The target is a DUF302 domain-containing protein from the Bacteroidota/Chlorobiota group.

Target sequence: MEMFIKSESRYNIIESASKIESALTEANWKIMHVHHLHNSLKNHGYEVLPVIVMEVCRPDYSVRMLSLDNERIYSSLMPCRLSIFKTSDGKTWISRMNSGALAKEAGGVTEEVMTLAFEEIEKILAPLTK

Starting antibody Fv, with each chain numbered sequentially: VH: QVQLTESGPGLVAPSQSLSITCTVSGFSLTSNAIHWVRQPPGKGLEWLVVIFSSGDTYYNSALKSRLSISKDNSKSQVFLKMNSLQTDDTAMYYCARGLSIEYWGQGTTLTVSS VL: DIELTQSPATLSVTPGDSVSLSCRASQSVDQFLHWYQQKSHESPRLLIKYATQLQSGIPSRFSGSGSGTDFTLSINSVETEDFGMYFCQQGEDFPLTFGGGTKLEIK

Backbone model:
Amino acid sequence: MEMFIKSESRYNIIESASKIESALTEANWKIMHVHHLHNSLKNHGYEVLPVIVMEVCRPDYSVRMLSLDNERIYSSLMPCRLSIFKTSDGKTWISRMNSGALAKEAGGVTEEVMTLAFEEIEKILAPLTK
Amino acid sequence: QVQLTESGPGLVAPSQSLSITCTVSGFSLTSNAIHWVRQPPGKGLEWLVVIFSSGDTYYNSALKSRLSISKDNSKSQVFLKMNSLQTDDTAMYYCARGLSIEYWGQGTTLTVSS
Amino acid sequence: DIELTQSPATLSVTPGDSVSLSCRASQSVDQFLHWYQQKSHESPRLLIKYATQLQSGIPSRFSGSGSGTDFTLSINSVETEDFGMYFCQQGEDFPLTFGGGTKLEIK
């Protein structure tokens, strides 16, 4: 079982981030935060290849889980995170958790909500990847 | 049709602040990024900042301490503020849209003179 | 920062000549290199995007080539309205940067 899914982007890091933001917004997802990690590390004197982490949320899905006591434990995985990063061969990748597999272990409302979120994200990312 | 129009004060004294508005039409700020770029007289182009559809921003680090960008999606307006103006901030200021920066406003001139 | 070096700084030609303008990046920008024309007292006008793609409404005498670090804008049979400044710009990484420009002027 792979913990993460990684797909090669058709675009560079800046354009990948912009296209994902637009696609998520059109699908009624909220962009909660965008972390420009390589720039933050550079401000602390460290050099790494470009990496951006986007925190994204479908609020109605979040409410369904966070309104229930037993399901709130999964808040440590919320909001959904998409990582866009460059490797030394010049390729740009989009990484995310294999949350569909985790959903099966959770069962109940958590399984239903996490499966919906996972499938929507994968559908949104598909046209942006190779 | 896509349009961007800058409006600003024209002439400003040194040490004062600049406030420029970019008004856009023909597209939505909720799905498009806007850049600010300036050009001193007779010189090249300097990229200043971008604001993404999400409201996330990235500033040119050389100017970051003096720049602020914000927007109002419902009014189709983007706002640039620059503090502590000096004479070498004299330039044409453009707002522009797109991943390849394909749509540019007409520009607005800022002169910083005592 | 990714530096873009344009050469020559000035190119003097007669209408009808064919010319090539060079842009060299300090590190690879892949295909994320764009070309602009700027005439006196006007805003920049996108000519070529992504190194080779002609922007809609731009005459076919303009073309772009290259990838990585070395890029060329070509103008076949220069017309009088083509005189002005030409800039390259990279969209690979922040900060976005422009070249210093090439002035195309009448001989």
């Amino acid at each position: 079982m792979e913990m993460f899914i990684k797909s090669e982007s058709r675009y560079n890091i800046i354009e990948s981030a912009s296209k994902i933001e637009s696609a998520l917004t059109e699908a009624n997802w909220k962009i909660m935060h965008v972390h420009h990690l390589h720039n933050s590390l550079k401000n602390h004197g460290y050099e790494v290849l470009p990496v951006i982490v986007m925190e994204v949320c479908r609020p109605d899905y979040s409410v369904r889980m966070l309104s229930l006591d037993n399901e709130r434990i999964y808040s440590s995985l919320m909001p959904c995170r998409l990582s866009i990063f460059k490797t030394s061969d010049g390729k740009t990748w989009i990484s995310r958790m294999n949350s569909g597999a985790l959903a099966k272990e959770a069962g109940g409302v958590t399984e239903e909500v996490m499966t919906l979120a996972f499938e929507e994200i994968e559908k949104i990312l598909a046209p942006l990847t190779k | 049709q896509v349009q961007l129009t800058e409006s600003g004060p024209g002439l400003v004294a040194p040490s004062q602040s600049l406030s420029i508005t970019c008004t856009v039409s023909g597209f939505s700020l909720t799905s498009n990024a806007i850049h600010w770029v300036r050009q001193p007289p007779g010189k090249g182009l300097e990229w200043l900042v971008v604001i993404f559809s999400s409201g996330d921003t990235y500033y040119n680090s050389a100017l970051k301490s003096r720049l602020s960008i914000s927007k109002d999606n419902s009014k189709s307006q983007v706002f640039l503020k620059m503090n502590s103006l000096q004479t070498d901030d004299t330039a044409m200021y453009y707002c522009a849209r797109g991943l390849s920066i394909e749509y540019w406003g007409q520009g607005t001139t800022l002169t910083v003179s005592s | 920062d990714i530096e873009l070096t344009q050469s020559p700084a000035t190119l003097s030609v007669t209408p009808g000549d064919s010319v090539s303008l060079s842009c060299r990046a300090s590190q690879s920008v892949d295909q994320f290199l764009h070309w602009y024309q700027q005439k006196s007292h006007e805003s920049p006008r996108l000519l070529i995007k992504y190194a080779t793609q002609l922007q809609s409404g731009i005459p076919s005498r303009f073309s772009g080539s290259g990838s990585g670090t070395d890029f060329t804008l070509s103008i076949n049979s220069v017309e009088t309205e083509d005189f002005g400044m030409y800039f390259c710009q990279q969209g690979e990484d922040f900060p976005l940067t422009f070249g210093g420009g090439t002035k195309l002027e009448i001989k």

All structures and binding outcomes here are computed predictions rather than measurements.

Should I expect heavy S31F and light D93R to boost binding over the starting design, the first parent?

Prediction: No, expect a steep decline. In the parent, the backbone of heavy S31 hydrogen-bonds to target S22, while light D93 grazes target I14, H38 and P50. Both replacements are bulkier and may crowd these sites, but the candidate has no reliable pose to check. The parent stays.

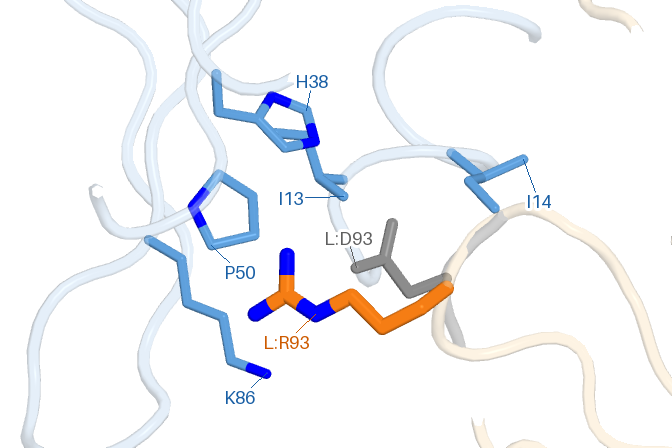
Light D93R overlaid on the parent's pose near target I13, I14, H38, P50 and K86, with the old side chain gray, the new one orange and the target blue. Each close-up shows one of several predicted models, with close polar atoms joined by dashes; the text follows the consensus of the predictions, so the two can differ.

Are heavy S54A and I101M, with light G91D and F94I, predicted to weaken or strengthen binding?

Prediction: They weaken it greatly, and placement becomes uncertain. Alanine lacks the hydroxyl of heavy S54, which hydrogen-bonds to target E21. Light G91 bonds to target N12 through its backbone and light F94 rests against target I14, so either change could also hurt. Heavy I101 has no lasting contact.

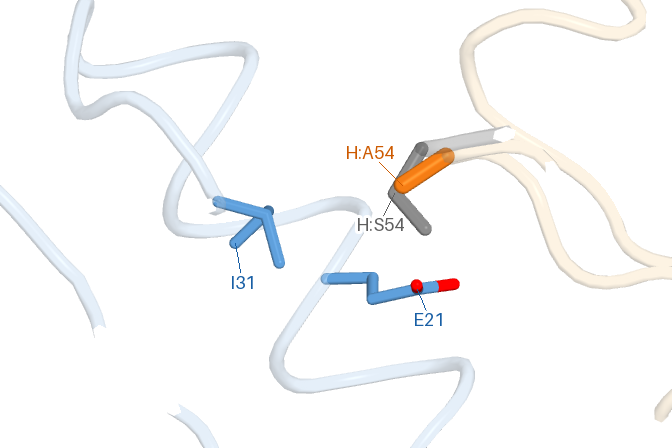
Heavy S54A beside target E21 and I31.

Is the candidate with heavy S53P, D56E and L99F plus light D93W predicted to improve on the parent?

Prediction: Yes, an improvement, and it becomes the parent. Light W93 packs against target I13, I14, H38 and P50, where aspartate made only glancing contact. Heavy F99 covers target I14, E15 and S18, whereas leucine met E15 and K19. Aromatic rings plausibly suit the exposed hydrophobic surface around I14.

Heavy P53 trades a hydrogen bond with target E21 for packing. Heavy E56 keeps target V34 and avoids the close like charge of E21, but loses its bond to H36, which heavy Y58 picks up while leaving target N39. No single mutation can be credited.

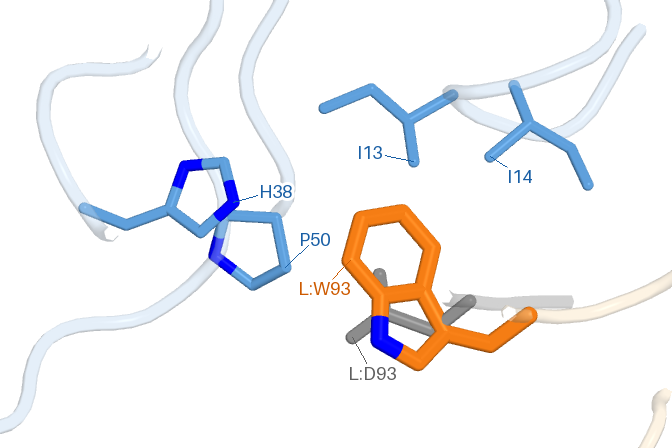
Light D93W among target I13, I14, H38 and P50.

Should I expect heavy F52Y with light G91Y, E92S and L96E to boost binding?

Prediction: No, expect a sharp decline, with no dependable pose. Serine cannot keep light E92's salt bridge to target K86, and tyrosine at light 91 may crowd target N12. Light E96 also brings charge near target I14, while heavy Y52 adds a hydroxyl to a ring fitted against target A17, S18 and E21.

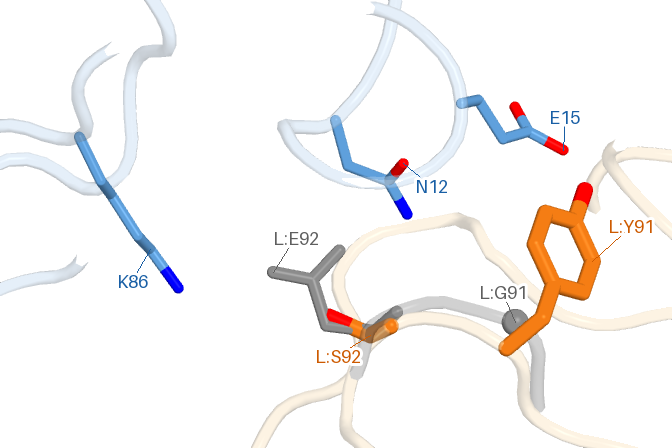
Light E92S and G91Y overlaid on the parent's pose near target N12, E15 and K86.

Is light L96F predicted to weaken or strengthen binding?

Prediction: It weakens it greatly. Light L96 only brushes target I14, yet this mutation alone leaves the complex without a convincing pose. That faint contact does not explain the loss; perhaps the larger, rigid ring displaces neighboring loops.

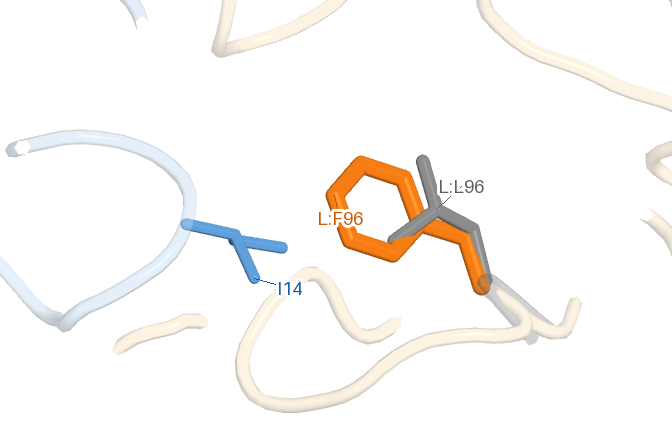
Light L96F overlaid on the parent's pose beside target I14.

Would heavy S31P and F52I with light Y50H and E92F be a predicted improvement?

Prediction: No, a large step backward, and the docking is unresolved. Light F92 cannot reproduce glutamate's side-chain bonds to target N12 and K86, and light H50 may not reach target E15 as tyrosine does. Proline constrains the heavy 31 backbone that bonds to target S22, while heavy I52 gives up a flat packing face.

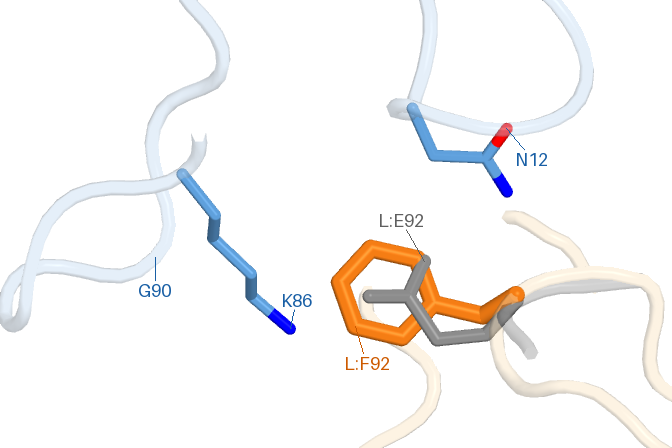
Light E92F overlaid on the parent's pose near target N12, K86 and G90.

Should I expect light W93K to boost binding?

Prediction: No, expect a severe decline, with no trustworthy placement. Tryptophan spreads over the largely nonpolar patch of target I13, I14, H38 and P50. Lysine is narrow and positively charged, so it probably both loses coverage and suits the patch poorly.

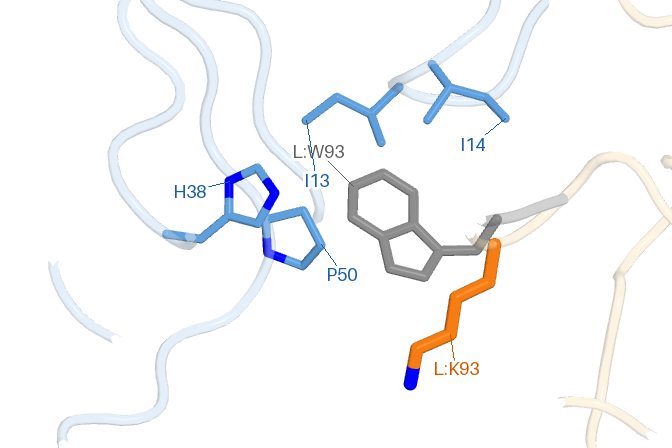
Light W93K beside target I13, I14, H38 and P50.

Are heavy E56S and F99L, with light W93D and F94A, predicted to weaken or strengthen binding?

Prediction: They weaken it greatly, leaving no clear pose. Heavy F99 and light W93 and F94 all press on target I14, and all lose their rings, which likely uncovers it. Heavy S56 may also fall short of target V34. The parent is unchanged.

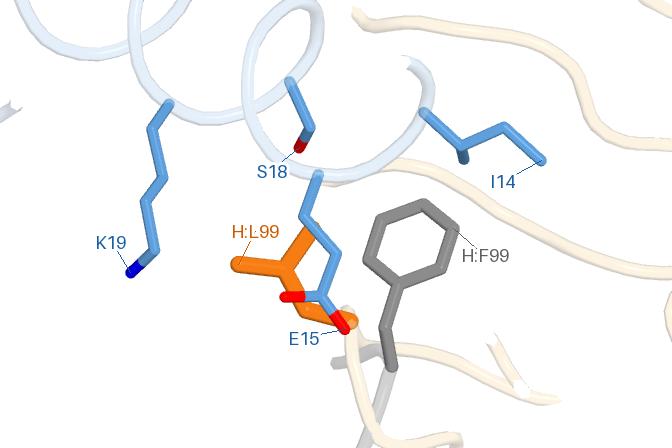
Heavy F99L beside target I14, E15, S18 and K19.

Is the candidate with heavy A33D, E56L and F99Y plus light L96M predicted to improve on the parent?

Prediction: No, a step backward, although it still docks. Heavy D33 gains a hydrogen bond to target S18, and heavy L56 shifts from target V34 to I31 and H33. Heavy Y99 and light M96 keep their predecessors' contacts. However, heavy F52 loses target A17 and S18, and heavy Y58's bond moves from target H36 to N39. The lost packing may outweigh the new bond.

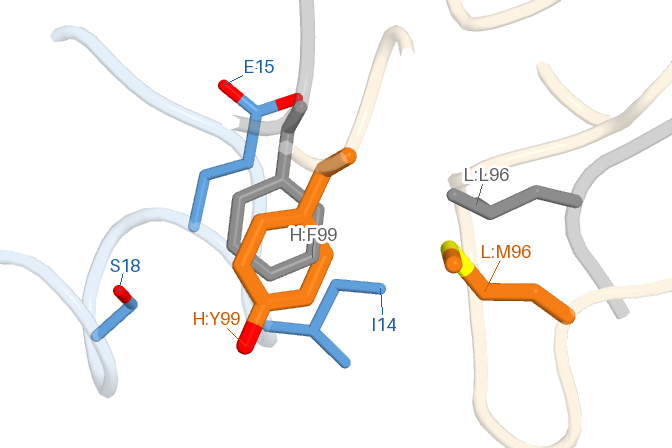
Heavy F99Y and light L96M near target I14, E15 and S18.

Should I expect heavy T30V, S31Y and F99L with light D30N to boost binding?

Prediction: No, expect a steep decline, and the pose is uncertain. Heavy T30 and light D30 only skim target T25 and G90, respectively. Likelier causes are crowding near target S22 by heavy Y31, or losing heavy F99's ring from target I14, E15 and S18.

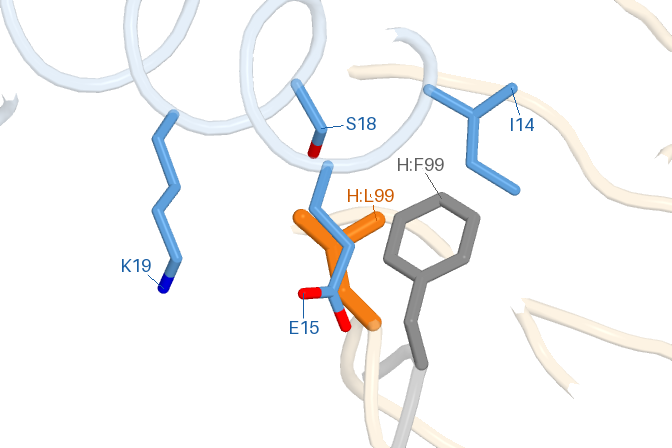
Heavy F99L overlaid on the parent's pose near target I14, E15, S18 and K19.

Are heavy S31D and light Y50L predicted to weaken or strengthen binding?

Prediction: They weaken it greatly, and no credible pose emerges. Leucine cannot make light Y50's hydrogen bond to target E15. Heavy D31 puts negative charge by target S22, where nearby E26 may repel it. Either could be responsible.

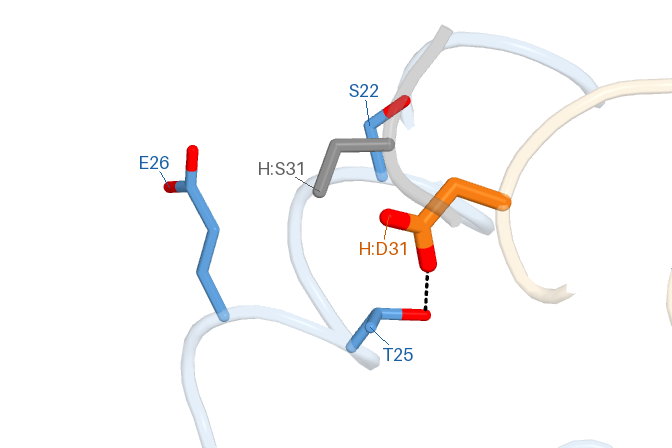
Heavy S31D near target S22, T25 and E26.

Would heavy P53G with light D30E, E92D and F94S be a predicted improvement?

Prediction: No, a large step backward, without a settled pose. Light D92 keeps the charge but may be too short for target N12 and K86. Heavy G53 and light S94 remove side chains that pack against target E21 and I14, respectively. Light 30 has little contact to lose.

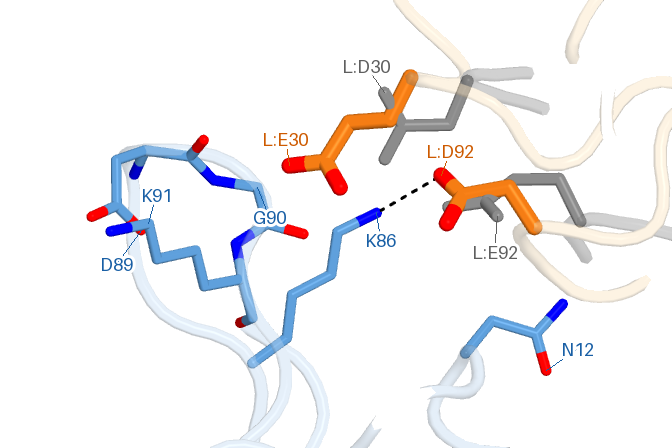
Light E92D and D30E near target N12, K86, D89, G90 and K91.

Should I expect heavy T30H to boost binding?

Prediction: Yes, a boost is likely. Threonine scarcely reaches target T25, whereas histidine packs against it, and neighboring heavy S31 gains contact with target E26. The larger ring appears to extend the interface along the target helix. This candidate becomes the parent.

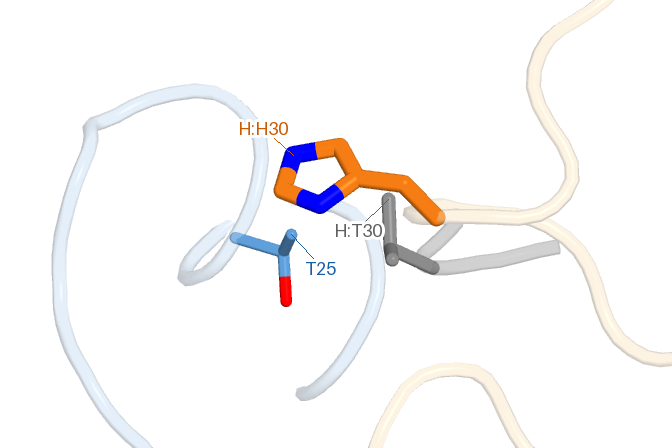
Heavy T30H beside target T25.

Are heavy H30T and E56I, with light E92D and F94V, predicted to weaken or strengthen binding?

Prediction: They weaken it greatly, and the pose is doubtful. Heavy T30 undoes the gain at target T25, but earlier parents dock with threonine there, so more is probably involved. Light D92 shortens the reach to target K86, light V94 offers target I14 less surface, and heavy I56 adds branching beside target V34.

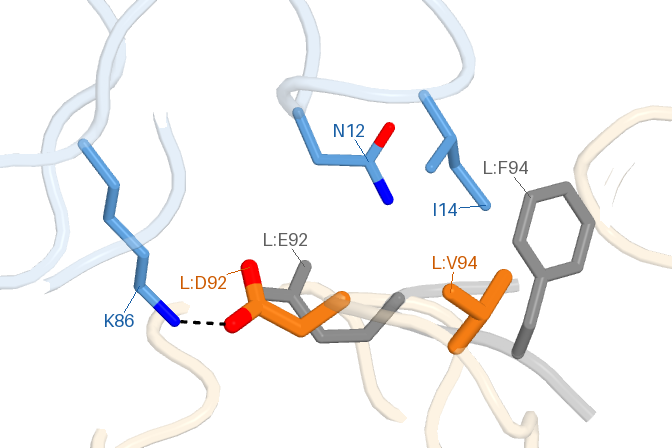
Light E92D and F94V near target N12, I14 and K86.

Is the candidate with heavy A33L and E56D predicted to improve on the parent?

Prediction: Yes, an improvement, and both mutations carry forward. The local contacts do not explain it: heavy L33, like alanine, only grazes target S18, while heavy D56 loses target V34 and sits near the like-charged E21. Light E92 also loses its backbone bond to target N12. Heavy S31, however, gains hydrogen bonds to target T25 and the backbone of E26, suggesting that its loop settles more favorably.

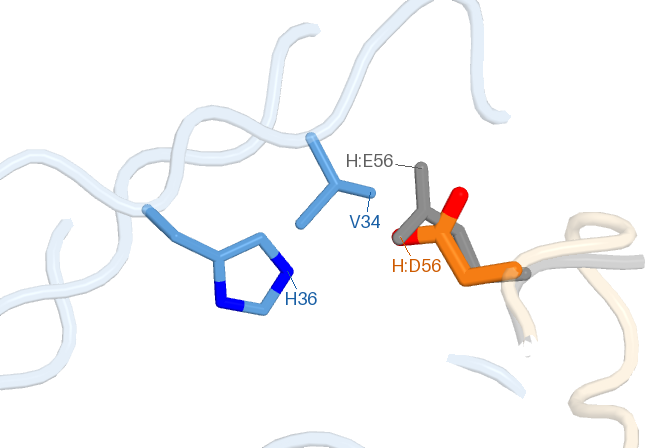
Heavy E56D near target V34 and H36.

Should I expect heavy Y58D and light Y50Q to boost binding?

Prediction: No, expect a sharp decline, with no reliable docking. Each tyrosine combines packing with a hydrogen bond: heavy Y58 at target H36, and light Y50 at target E15, with further packing against Y11. The smaller polar replacements probably cannot do both jobs.

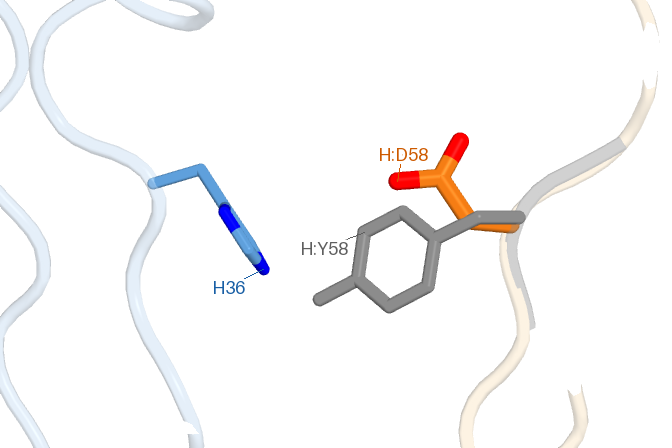
Heavy Y58D overlaid on the parent's pose beside target H36.

Are heavy F52L and light F94R predicted to weaken or strengthen binding?

Prediction: They weaken it greatly, leaving the placement unclear. Heavy F52 lies against target A17, S18 and E21, which leucine may cover less well. Arginine at light 94 puts charge where phenylalanine meets the hydrophobic target I14. The parent stays.

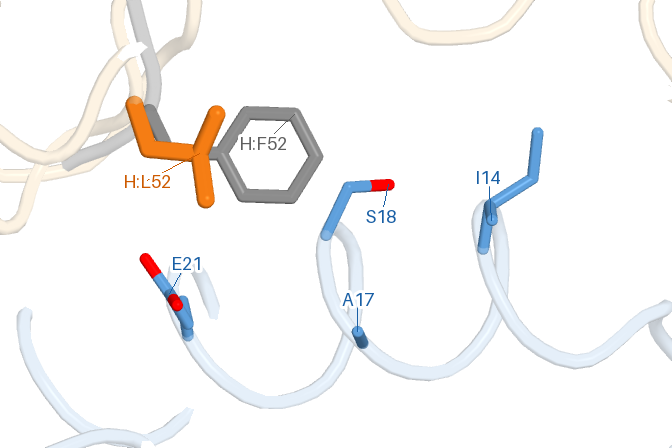
Heavy F52L overlaid on the parent's pose near target I14, A17, S18 and E21.

The best design carries heavy T30H, A33L, S53P and L99F and light D93W, with heavy 56 back at aspartate. It has a confidently modelled interface and is predicted to bind far better than the start.

Final sequence: VH: QVQLTESGPGLVAPSQSLSITCTVSGFSLHSNLIHWVRQPPGKGLEWLVVIFPSGDTYYNSALKSRLSISKDNSKSQVFLKMNSLQTDDTAMYYCARGFSIEYWGQGTTLTVSS VL: DIELTQSPATLSVTPGDSVSLSCRASQSVDQFLHWYQQKSHESPRLLIKYATQLQSGIPSRFSGSGSGTDFTLSINSVETEDFGMYFCQQGEWFPLTFGGGTKLEIK

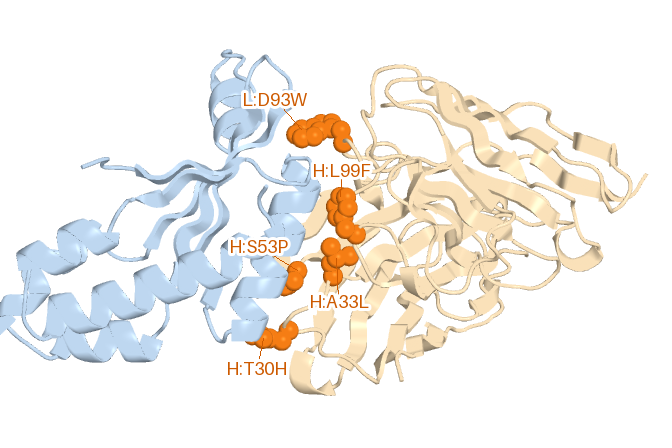
The final complex, with the target pale blue, the binder pale orange and side chains that differ from the start as orange spheres.

The predictions favor a binder that lines the target helix from I13 to E26 with rings: light W93, light F94 and heavy F99 around target I14, heavy F52 against target A17, S18 and E21, and heavy H30 on target T25. Around them, they favor small hydroxyls at heavy 31 and 54 for target T25 and E21, tyrosines at light 50 and heavy 58 for target E15 and H36, and light G91 and E92 for target N12, with the glutamate also reaching K86.

They most clearly disfavor lysine at light 93 and phenylalanine at light 96, each tested alone. Shrinking the aromatic contacts, shortening light E92 or enlarging heavy S31 also looks unfavorable, though that evidence comes only from combined mutations.